Student: The target is a DUF59 domain-containing protein from a Candidatus Bathyarchaeota archaeon: MRVSRRELLITGLNSEQIDVLIDGLRNFLKEEAPPDGYVINVHKEAIACCGVFPVGVAIEIEGIDEHVIEHLDQKLCAKVIEICEQKGIEHHKCEPIRIT

The starting nanobody, numbered sequentially, is: QVQLVESGGGLVQAGGSLRLSCAASGRTDSIRIVGWFRQAPGKERDIVAAILVRYDKTYYADSVKGRFTISRDNAKNTVYLQMNSLKPEDTAVYYCNALVRDSSTGYYYDSWGQGTQVTVSS

Predicted starting complex, target first:
Amino acid sequence: MRVSRRELLITGLNSEQIDVLIDGLRNFLKEEAPPDGYVINVHKEAIACCGVFPVGVAIEIEGIDEHVIEHLDQKLCAKVIEICEQKGIEHHKCEPIRIT
Amino acid sequence: QVQLVESGGGLVQAGGSLRLSCAASGRTDSIRIVGWFRQAPGKERDIVAAILVRYDKTYYADSVKGRFTISRDNAKNTVYLQMNSLKPEDTAVYYCNALVRDSSTGYYYDSWGQGTQVTVSS
């Protein structure tokens, strides 16, 4: 059983662009619901970075099998990149967030 | 920092019922998931049911759906497994597991109970 958390800090985005990304991810999850035993949460969050708290996107995956969570994380990362490309959002990298 | 104690196992006839309890102590506010697992002789330990505490969301293995119910009593820091319509193939040692967040490191670890024997006779 595992929790995985990915924090996306997209510098230079306004609140509307962050909302577009979140809405795109949530619509994807309505079409591609996680299997039983897993929960995916996507939300705006003030992310502690560099002495300040910029608003970013938090993706949290919780479930019963770590290999399934890793697969879901990879799918969500690919979807983030796809939405950013479709909306002209530059300089985003969907890198894995290490749990500290 | 989290200890788990199972109870409620025993011998029961096929078609009967048992309720297992998993009492948690210590940093119980750090528990994220509680799962029931079982291991029959010569077999691997398999998940039976789980509750995602934060979301109050349950999971069941296909072999137990409609027969077993996982529930939680927040006041007692106890998770239950109600087992109904028991079959001989449900015979196993049942283990409680908690996925715990270590607040000092932010890492997750498993805490296991000692196990409780369930034997279903025909």

Tutor: Every structure and outcome here is a computed prediction, untested by experiment.

Student: The binder's CDR3 gets lysine in place of Asn97, which lies against target Met1, and histidine in place of Tyr107, which grazes target Ile99 and Thr100. Is binding lost?

Tutor: No, predicted binding improves, and both edits enter the working design. Lys97 still rests on Met1, while His107 has no stable contact. Binder Phe37 now reaches Met1 too, and binder Lys57 hydrogen-bonds to the backbone of target Tyr38. These additions may explain the gain, though neither edit can be credited alone.

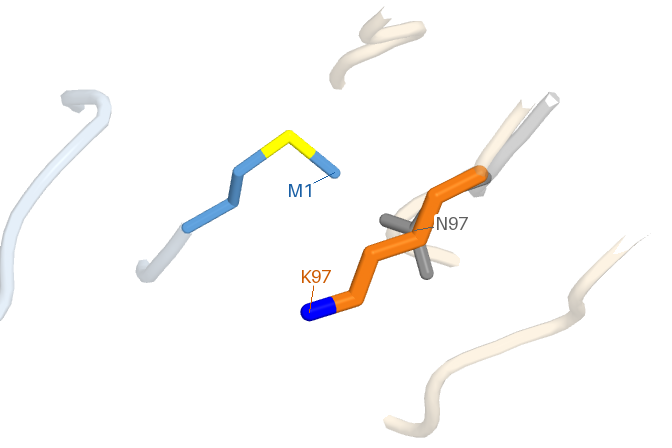
Lysine in place of Asn97 near target Met1, with the old side chain gray, the new one orange and target residues blue. The close-ups each come from a single predicted structure, whose polar contacts are dashed; only those that persist from model to model count as bonds in the text.

Student: Next come alanine in place of Gly35 in CDR1, glutamate in place of Tyr59 in CDR2, and glycine in place of Leu99 in CDR3. On the target, Gly35 brushes Met1, Tyr59 covers Asp36, Gly37 and Ile64, and Leu99 meets Met1 and Arg2. Would these edits compromise the hold?

Tutor: Yes, probably severely, as no reliable pose emerges. Glutamate may repel Asp36, and glycine leaves no side chain for packing.

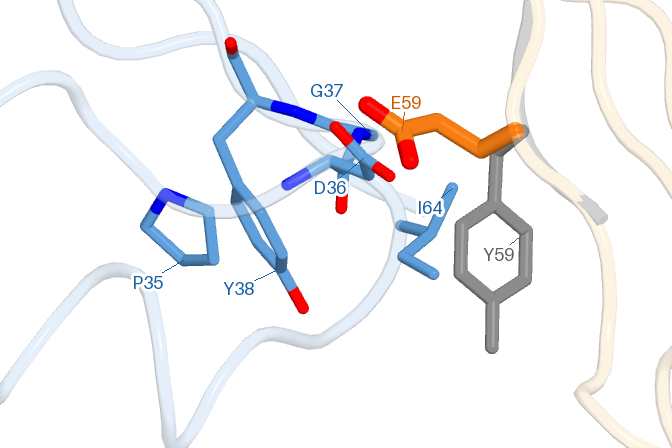
Glutamate in place of Tyr59, with target Asp36, Gly37 and Ile64.

Student: In CDR2, Leu52 contacts target Gly37, Tyr38, Val39 and Glu62, and Tyr55 shares the last two. Tell me whether asparagine in place of Leu52 with arginine in place of Tyr55 tends to improve or spoil binding.

Tutor: It tends to spoil predicted binding badly, leaving the placement uncertain. Arginine could pair with Glu62, but losing nonpolar cover over Val39 may matter more.

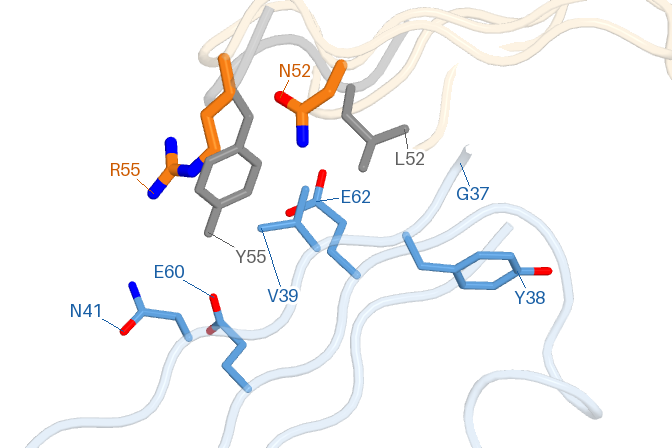
Asparagine in place of Leu52 and arginine in place of Tyr55, with target Val39 and Glu62.

Student: Take asparagine in place of Arg32 and histidine in place of Ile33, both in CDR1, plus tryptophan in place of Ala98 in CDR3. On the target, Arg32 skims Val3 and Glu62, Ile33 presses on Met1, Glu62 and Gly63, and Ala98 grazes Met1. True or false: this variant binds less tightly than the working design.

Tutor: True, far less tightly in the prediction, with no clear pose. Histidine may be too polar to replace isoleucine, and tryptophan may not fit.

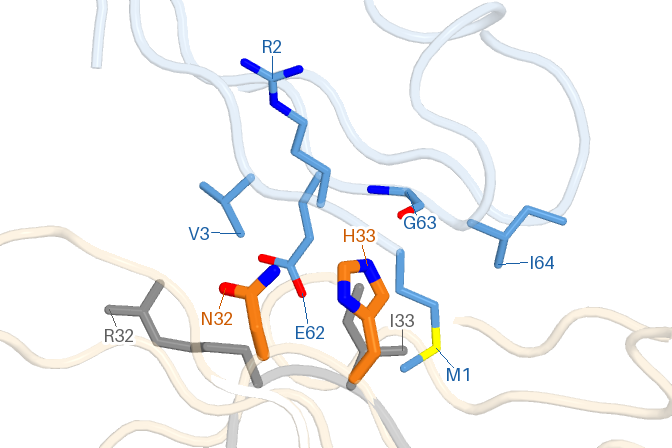
Asparagine in place of Arg32 and histidine in place of Ile33, with target Met1, Val3 and Glu62.

Student: Is binding lost with tyrosine in place of both Ile33 and Gly35, the CDR1 residues beside target Met1?

Tutor: Yes, predicted binding declines sharply, and the binder finds no definite position. Two large rings plausibly crowd the target's N-terminus.

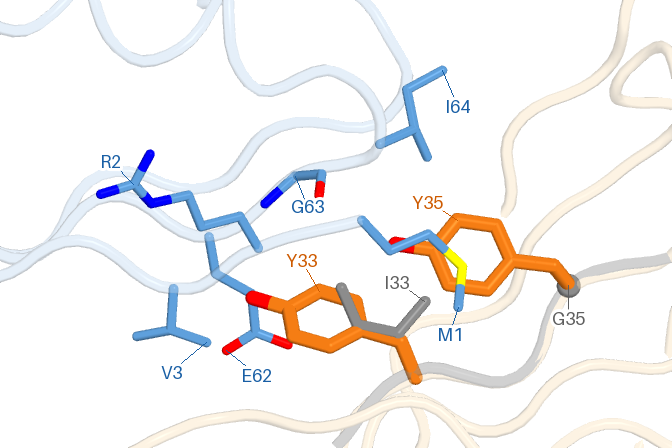
Tyrosine in place of Ile33 and Gly35, with target Met1, Glu62 and Gly63.

Student: Gly35 and Ala98 hardly reach target Met1, while Tyr55 lies on target Val39 and Glu62. Would glutamine in place of Gly35, with isoleucine in place of both Tyr55 and Ala98, compromise the hold?

Tutor: Very likely, and heavily; the modelled complex is unreliable. Isoleucine is nonpolar but lacks tyrosine's flat face, and the two small positions may have little spare room.

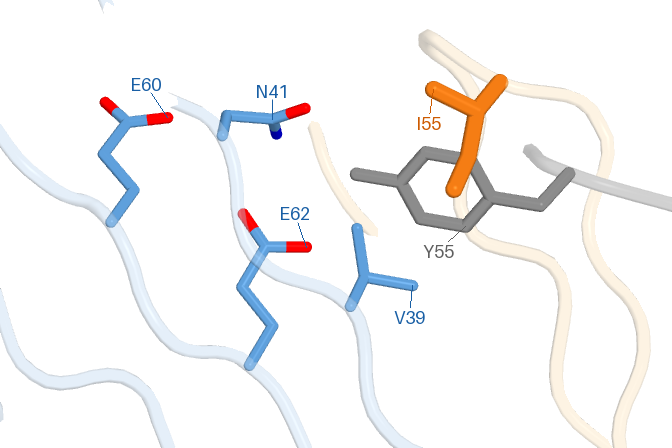
Isoleucine in place of Tyr55, with target Val39, Asn41, Glu60 and Glu62.

Student: Arg32 lightly touches target Val3 and Glu62, and Tyr108 in CDR3 leans on Val3. Does leucine in place of Arg32 with serine in place of Tyr108 improve or spoil binding?

Tutor: It spoils predicted binding greatly, giving no trustworthy pose. Losing either the positive charge near Glu62 or the ring against Val3 could be responsible.

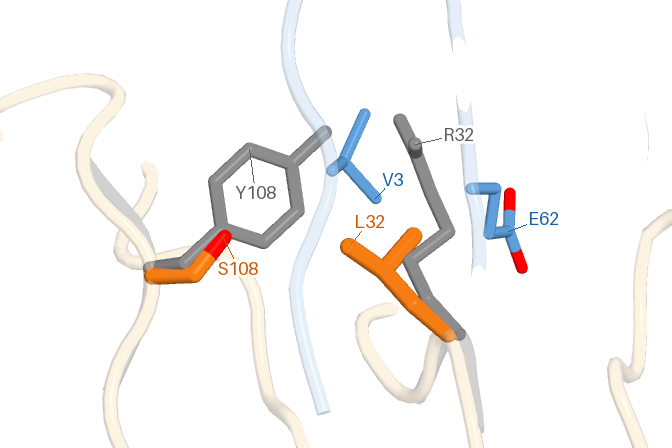
Leucine in place of Arg32 and serine in place of Tyr108, with target Val3 and Glu62.

Student: Leu52 and Tyr55 cover target Val39 and Glu62, and Lys57 bonds to the target's Tyr38 backbone. True or false: alanine in place of both Leu52 and Tyr55, with leucine in place of Lys57, loosens binding.

Tutor: True, by a wide predicted margin, and the pose is unresolved. Alanines probably leave that strand uncovered, and leucine's side chain cannot hydrogen-bond.

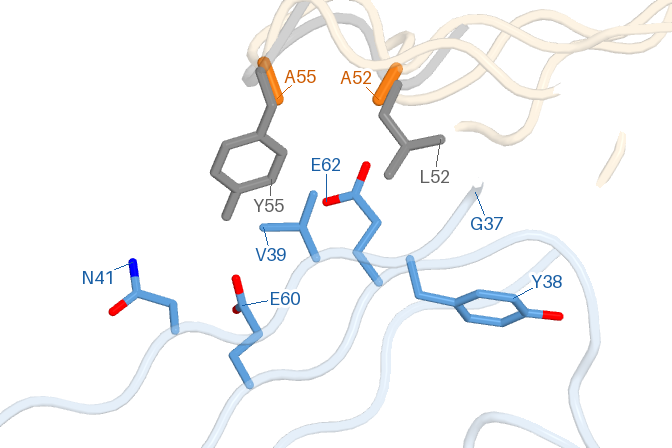
Alanine in place of Leu52 and Tyr55, with target Tyr38, Val39 and Glu62.

Student: Ile33 and Leu99 both meet target Met1, Leu99 also meets target Arg2, and Tyr55 rests on target Val39. Is binding lost with leucine in place of Ile33, serine in place of Tyr55 and arginine in place of Leu99?

Tutor: Yes, predicted binding falls steeply, without a settled pose. The new arginine may repel Arg2, and serine offers little packing surface. The mild edit at 33 cannot be judged separately.

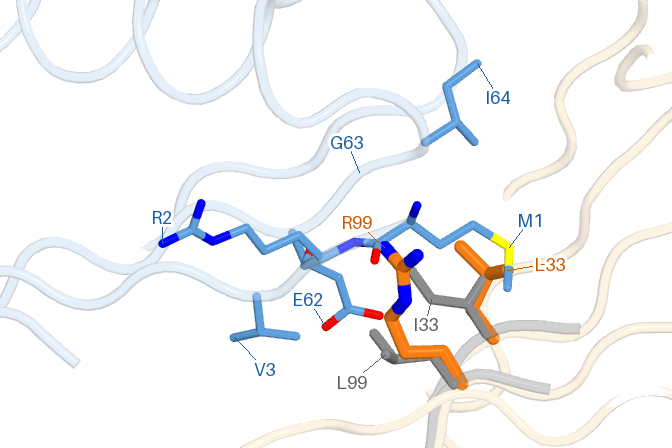
Leucine in place of Ile33 and arginine in place of Leu99, with target Met1, Arg2 and Val3.

Student: Would alanine in place of Gly35, near target Met1, and serine in place of Leu52, over target Gly37 to Val39, weaken the hold?

Tutor: Probably a great deal, with no convincing placement. Serine is small and polar where nonpolar bulk seems useful, though even an added methyl at 35 could contribute.

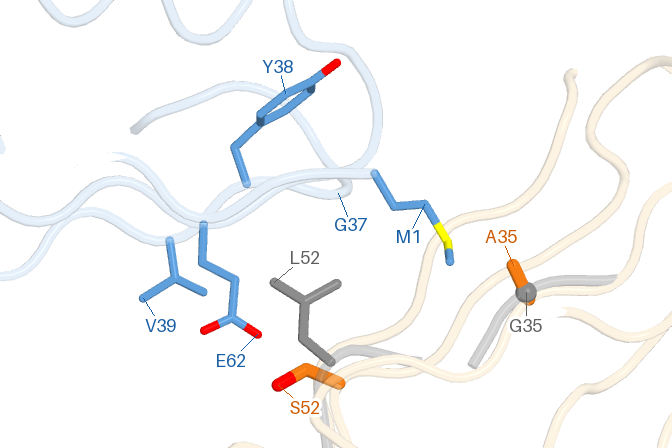
Alanine in place of Gly35 and serine in place of Leu52, with target Met1, Val39 and Glu62.

Student: Consider isoleucine in place of Gly35 and valine in place of Lys97, both by target Met1, with glutamine in place of Tyr59, which covers target Asp36, Gly37 and Ile64. Does binding improve or suffer?

Tutor: It is predicted to suffer greatly, and the pose is doubtful. Glutamine is neutral, so charge repulsion cannot explain both setbacks involving 59. The missing ring might, but both variants also enlarge Gly35.

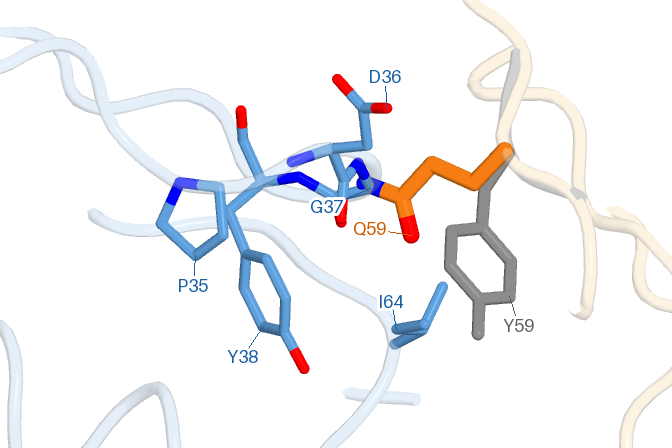
Glutamine in place of Tyr59, with target Asp36, Gly37 and Ile64.

Student: Now take phenylalanine in place of Ile33 and tyrosine in place of Leu52, both touching target Glu62, and serine in place of Tyr108, on target Val3. True or false: binding is less tight.

Tutor: True, much less tight as modelled, with no dependable pose. Crowding at 33 or the recurring loss of Tyr108 could explain it, so this says little about rings at 52.

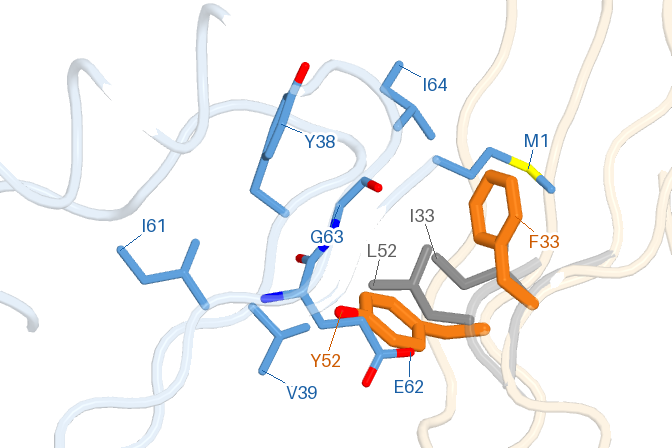
Phenylalanine in place of Ile33 and tyrosine in place of Leu52, with target Met1, Val39 and Glu62.

Student: Arg54 in CDR2 forms a salt bridge with target Glu60, and Leu99 contacts target Met1 and Arg2. Is binding lost with alanine in place of Arg54 and valine in place of Leu99?

Tutor: Yes, predicted binding drops markedly, and no firm pose remains. Alanine cannot make the salt bridge, and the shorter valine may fall short of the N-terminus.

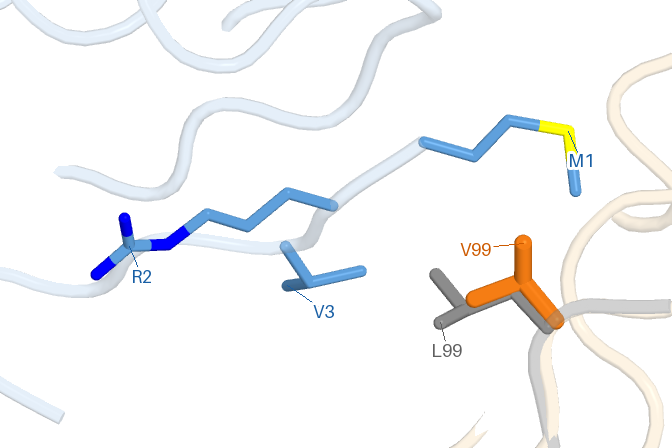
Valine in place of Leu99, with target Met1, Arg2 and Val3.

Student: Would valine in place of Leu52, on target Val39, and phenylalanine in place of Leu99, on target Met1 and Arg2, compromise the hold?

Tutor: Yes, likely by a lot; the binder's position is unclear. Both residues stay hydrophobic, which suggests that reach and shape matter too.

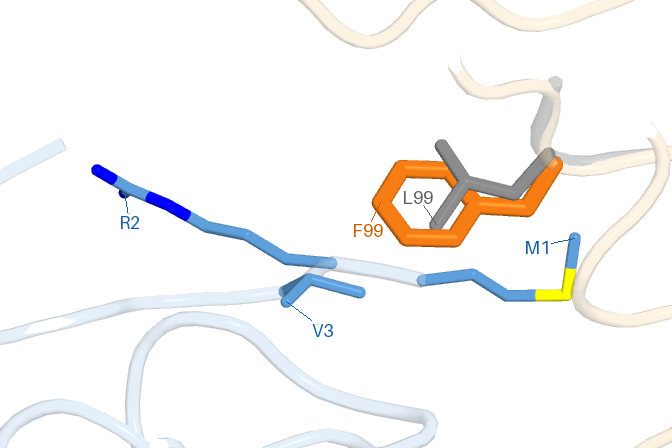
Phenylalanine in place of Leu99, with target Met1, Arg2 and Val3.

Student: Asp29 in CDR1 has no lasting contact, Leu52 lies on target Gly37, Tyr38, Val39 and Glu62, and Lys97 on target Met1. Does phenylalanine in place of both Asp29 and Leu52, with asparagine in place of Lys97, improve or spoil binding?

Tutor: It improves predicted binding greatly, and this becomes the working design. The pose shifts. Phe52 covers target Gly37, Val39, Glu62 and Gly63, while the restored Asn97 packs against target Arg2 and hydrogen-bonds to the backbone of target Val3. Phe29 has no steady partner.

Binder Ile33 trades Met1 and Gly63 for Val3, binder Phe37 gains Arg2, binder Lys57 loses its hydrogen bond, and binder Arg32 approaches the like-charged target Arg5. The flat ring at 52 may sit well against the glycines and seat the binder better, but no edit is isolated.

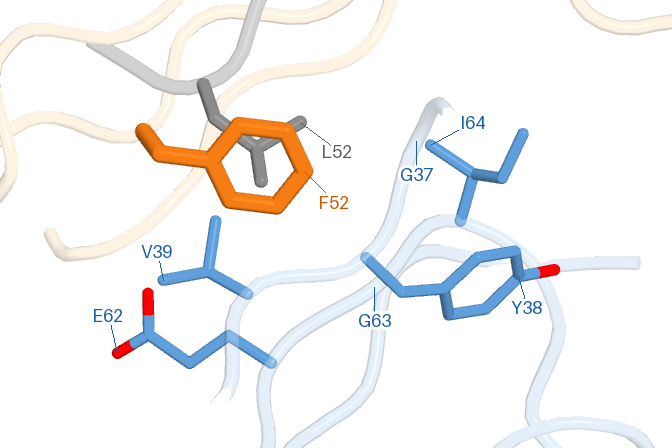
Phenylalanine in place of Leu52, with target Gly37, Val39, Glu62 and Gly63.

Student: Tyr59 still covers target Asp36, Gly37 and Ile64, and Leu99 now meets target Ser4 and Arg5. True or false: isoleucine in place of Tyr59 with glutamate in place of Leu99 loosens binding.

Tutor: True, the predicted loss is large and the pose ambiguous. Glutamate might attract Arg5, but that apparently cannot offset the packing given up at these positions.

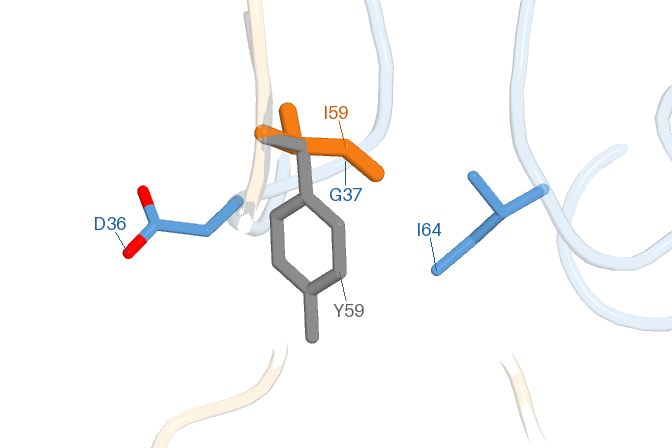
Isoleucine in place of Tyr59, with target Asp36, Gly37 and Ile64.

Student: Is binding lost with leucine in place of Phe52, over target Val39 and the neighboring glycines, and lysine in place of Tyr108, now against target Arg5?

Tutor: Yes, predicted binding plunges, leaving no credible pose. Lysine may repel Arg5. Leucine served earlier at 52, but the shifted arrangement may depend on the ring.

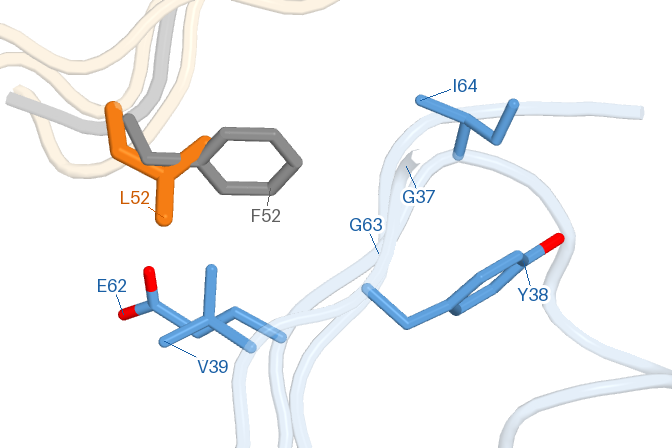
Leucine in place of Phe52, with target Gly37, Val39, Glu62 and Gly63.

Student: On the target, Phe52 covers Gly37, Val39, Glu62 and Gly63, Tyr55 contacts Val39, Asn41 and Glu62 and hydrogen-bonds to Glu60, and Ala98 grazes Val3. Would valine in place of both Phe52 and Ala98, with tryptophan in place of Tyr55, compromise the hold?

Tutor: Yes, probably drastically, with the placement again in doubt. Valine covers less surface than phenylalanine, and tryptophan is bulkier than tyrosine and lacks its hydroxyl.

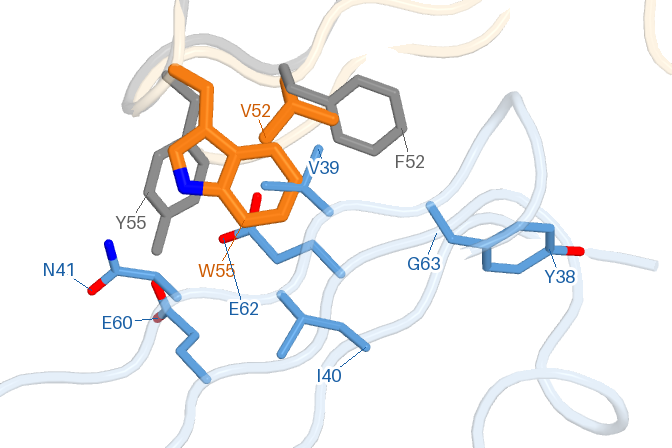
Valine in place of Phe52 and tryptophan in place of Tyr55, with target Val39, Glu60 and Glu62.

Student: Which design is best overall?

Tutor: The working design, which differs from the start by Phe29, Phe52 and His107. It has a confidently modelled interface and far better predicted binding: QVQLVESGGGLVQAGGSLRLSCAASGRTFSIRIVGWFRQAPGKERDIVAAIFVRYDKTYYADSVKGRFTISRDNAKNTVYLQMNSLKPEDTAVYYCNALVRDSSTGHYYDSWGQGTQVTVSS

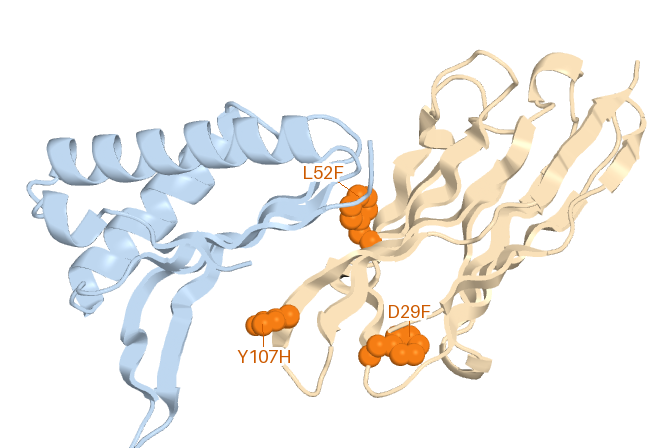
The final complex, with the target pale blue, the binder pale orange and side chains that differ from the start as orange spheres.

Student: What does this target want from a binder?

Tutor: The predictions favor aromatic cover from the binder's CDR2: Phe52 and Tyr55 over target Val39 and Glu62, and Tyr59 over target Asp36, Gly37 and Ile64. They also favor complementary charges, with binder Arg54 pairing with target Glu60, binder Arg32 with target Glu60 and Glu62, and binder Asp110 with target Arg2.

The target's first five residues are held by the binder's nonpolar and aromatic Ile33, Leu99 and Tyr108, its framework Phe37, Ile47 and Trp112, and Asn97's hydrogen bond to the target backbone.

Since edits always come in groups, the cautions are inferences. The predictions favor keeping binder Gly35 and Ala98 small and preserving the shapes of Ile33 and Leu99. They disfavor small or polar residues at 52, giving up Arg32 or Arg54, and replacing the tyrosines at 55, 59 and 108.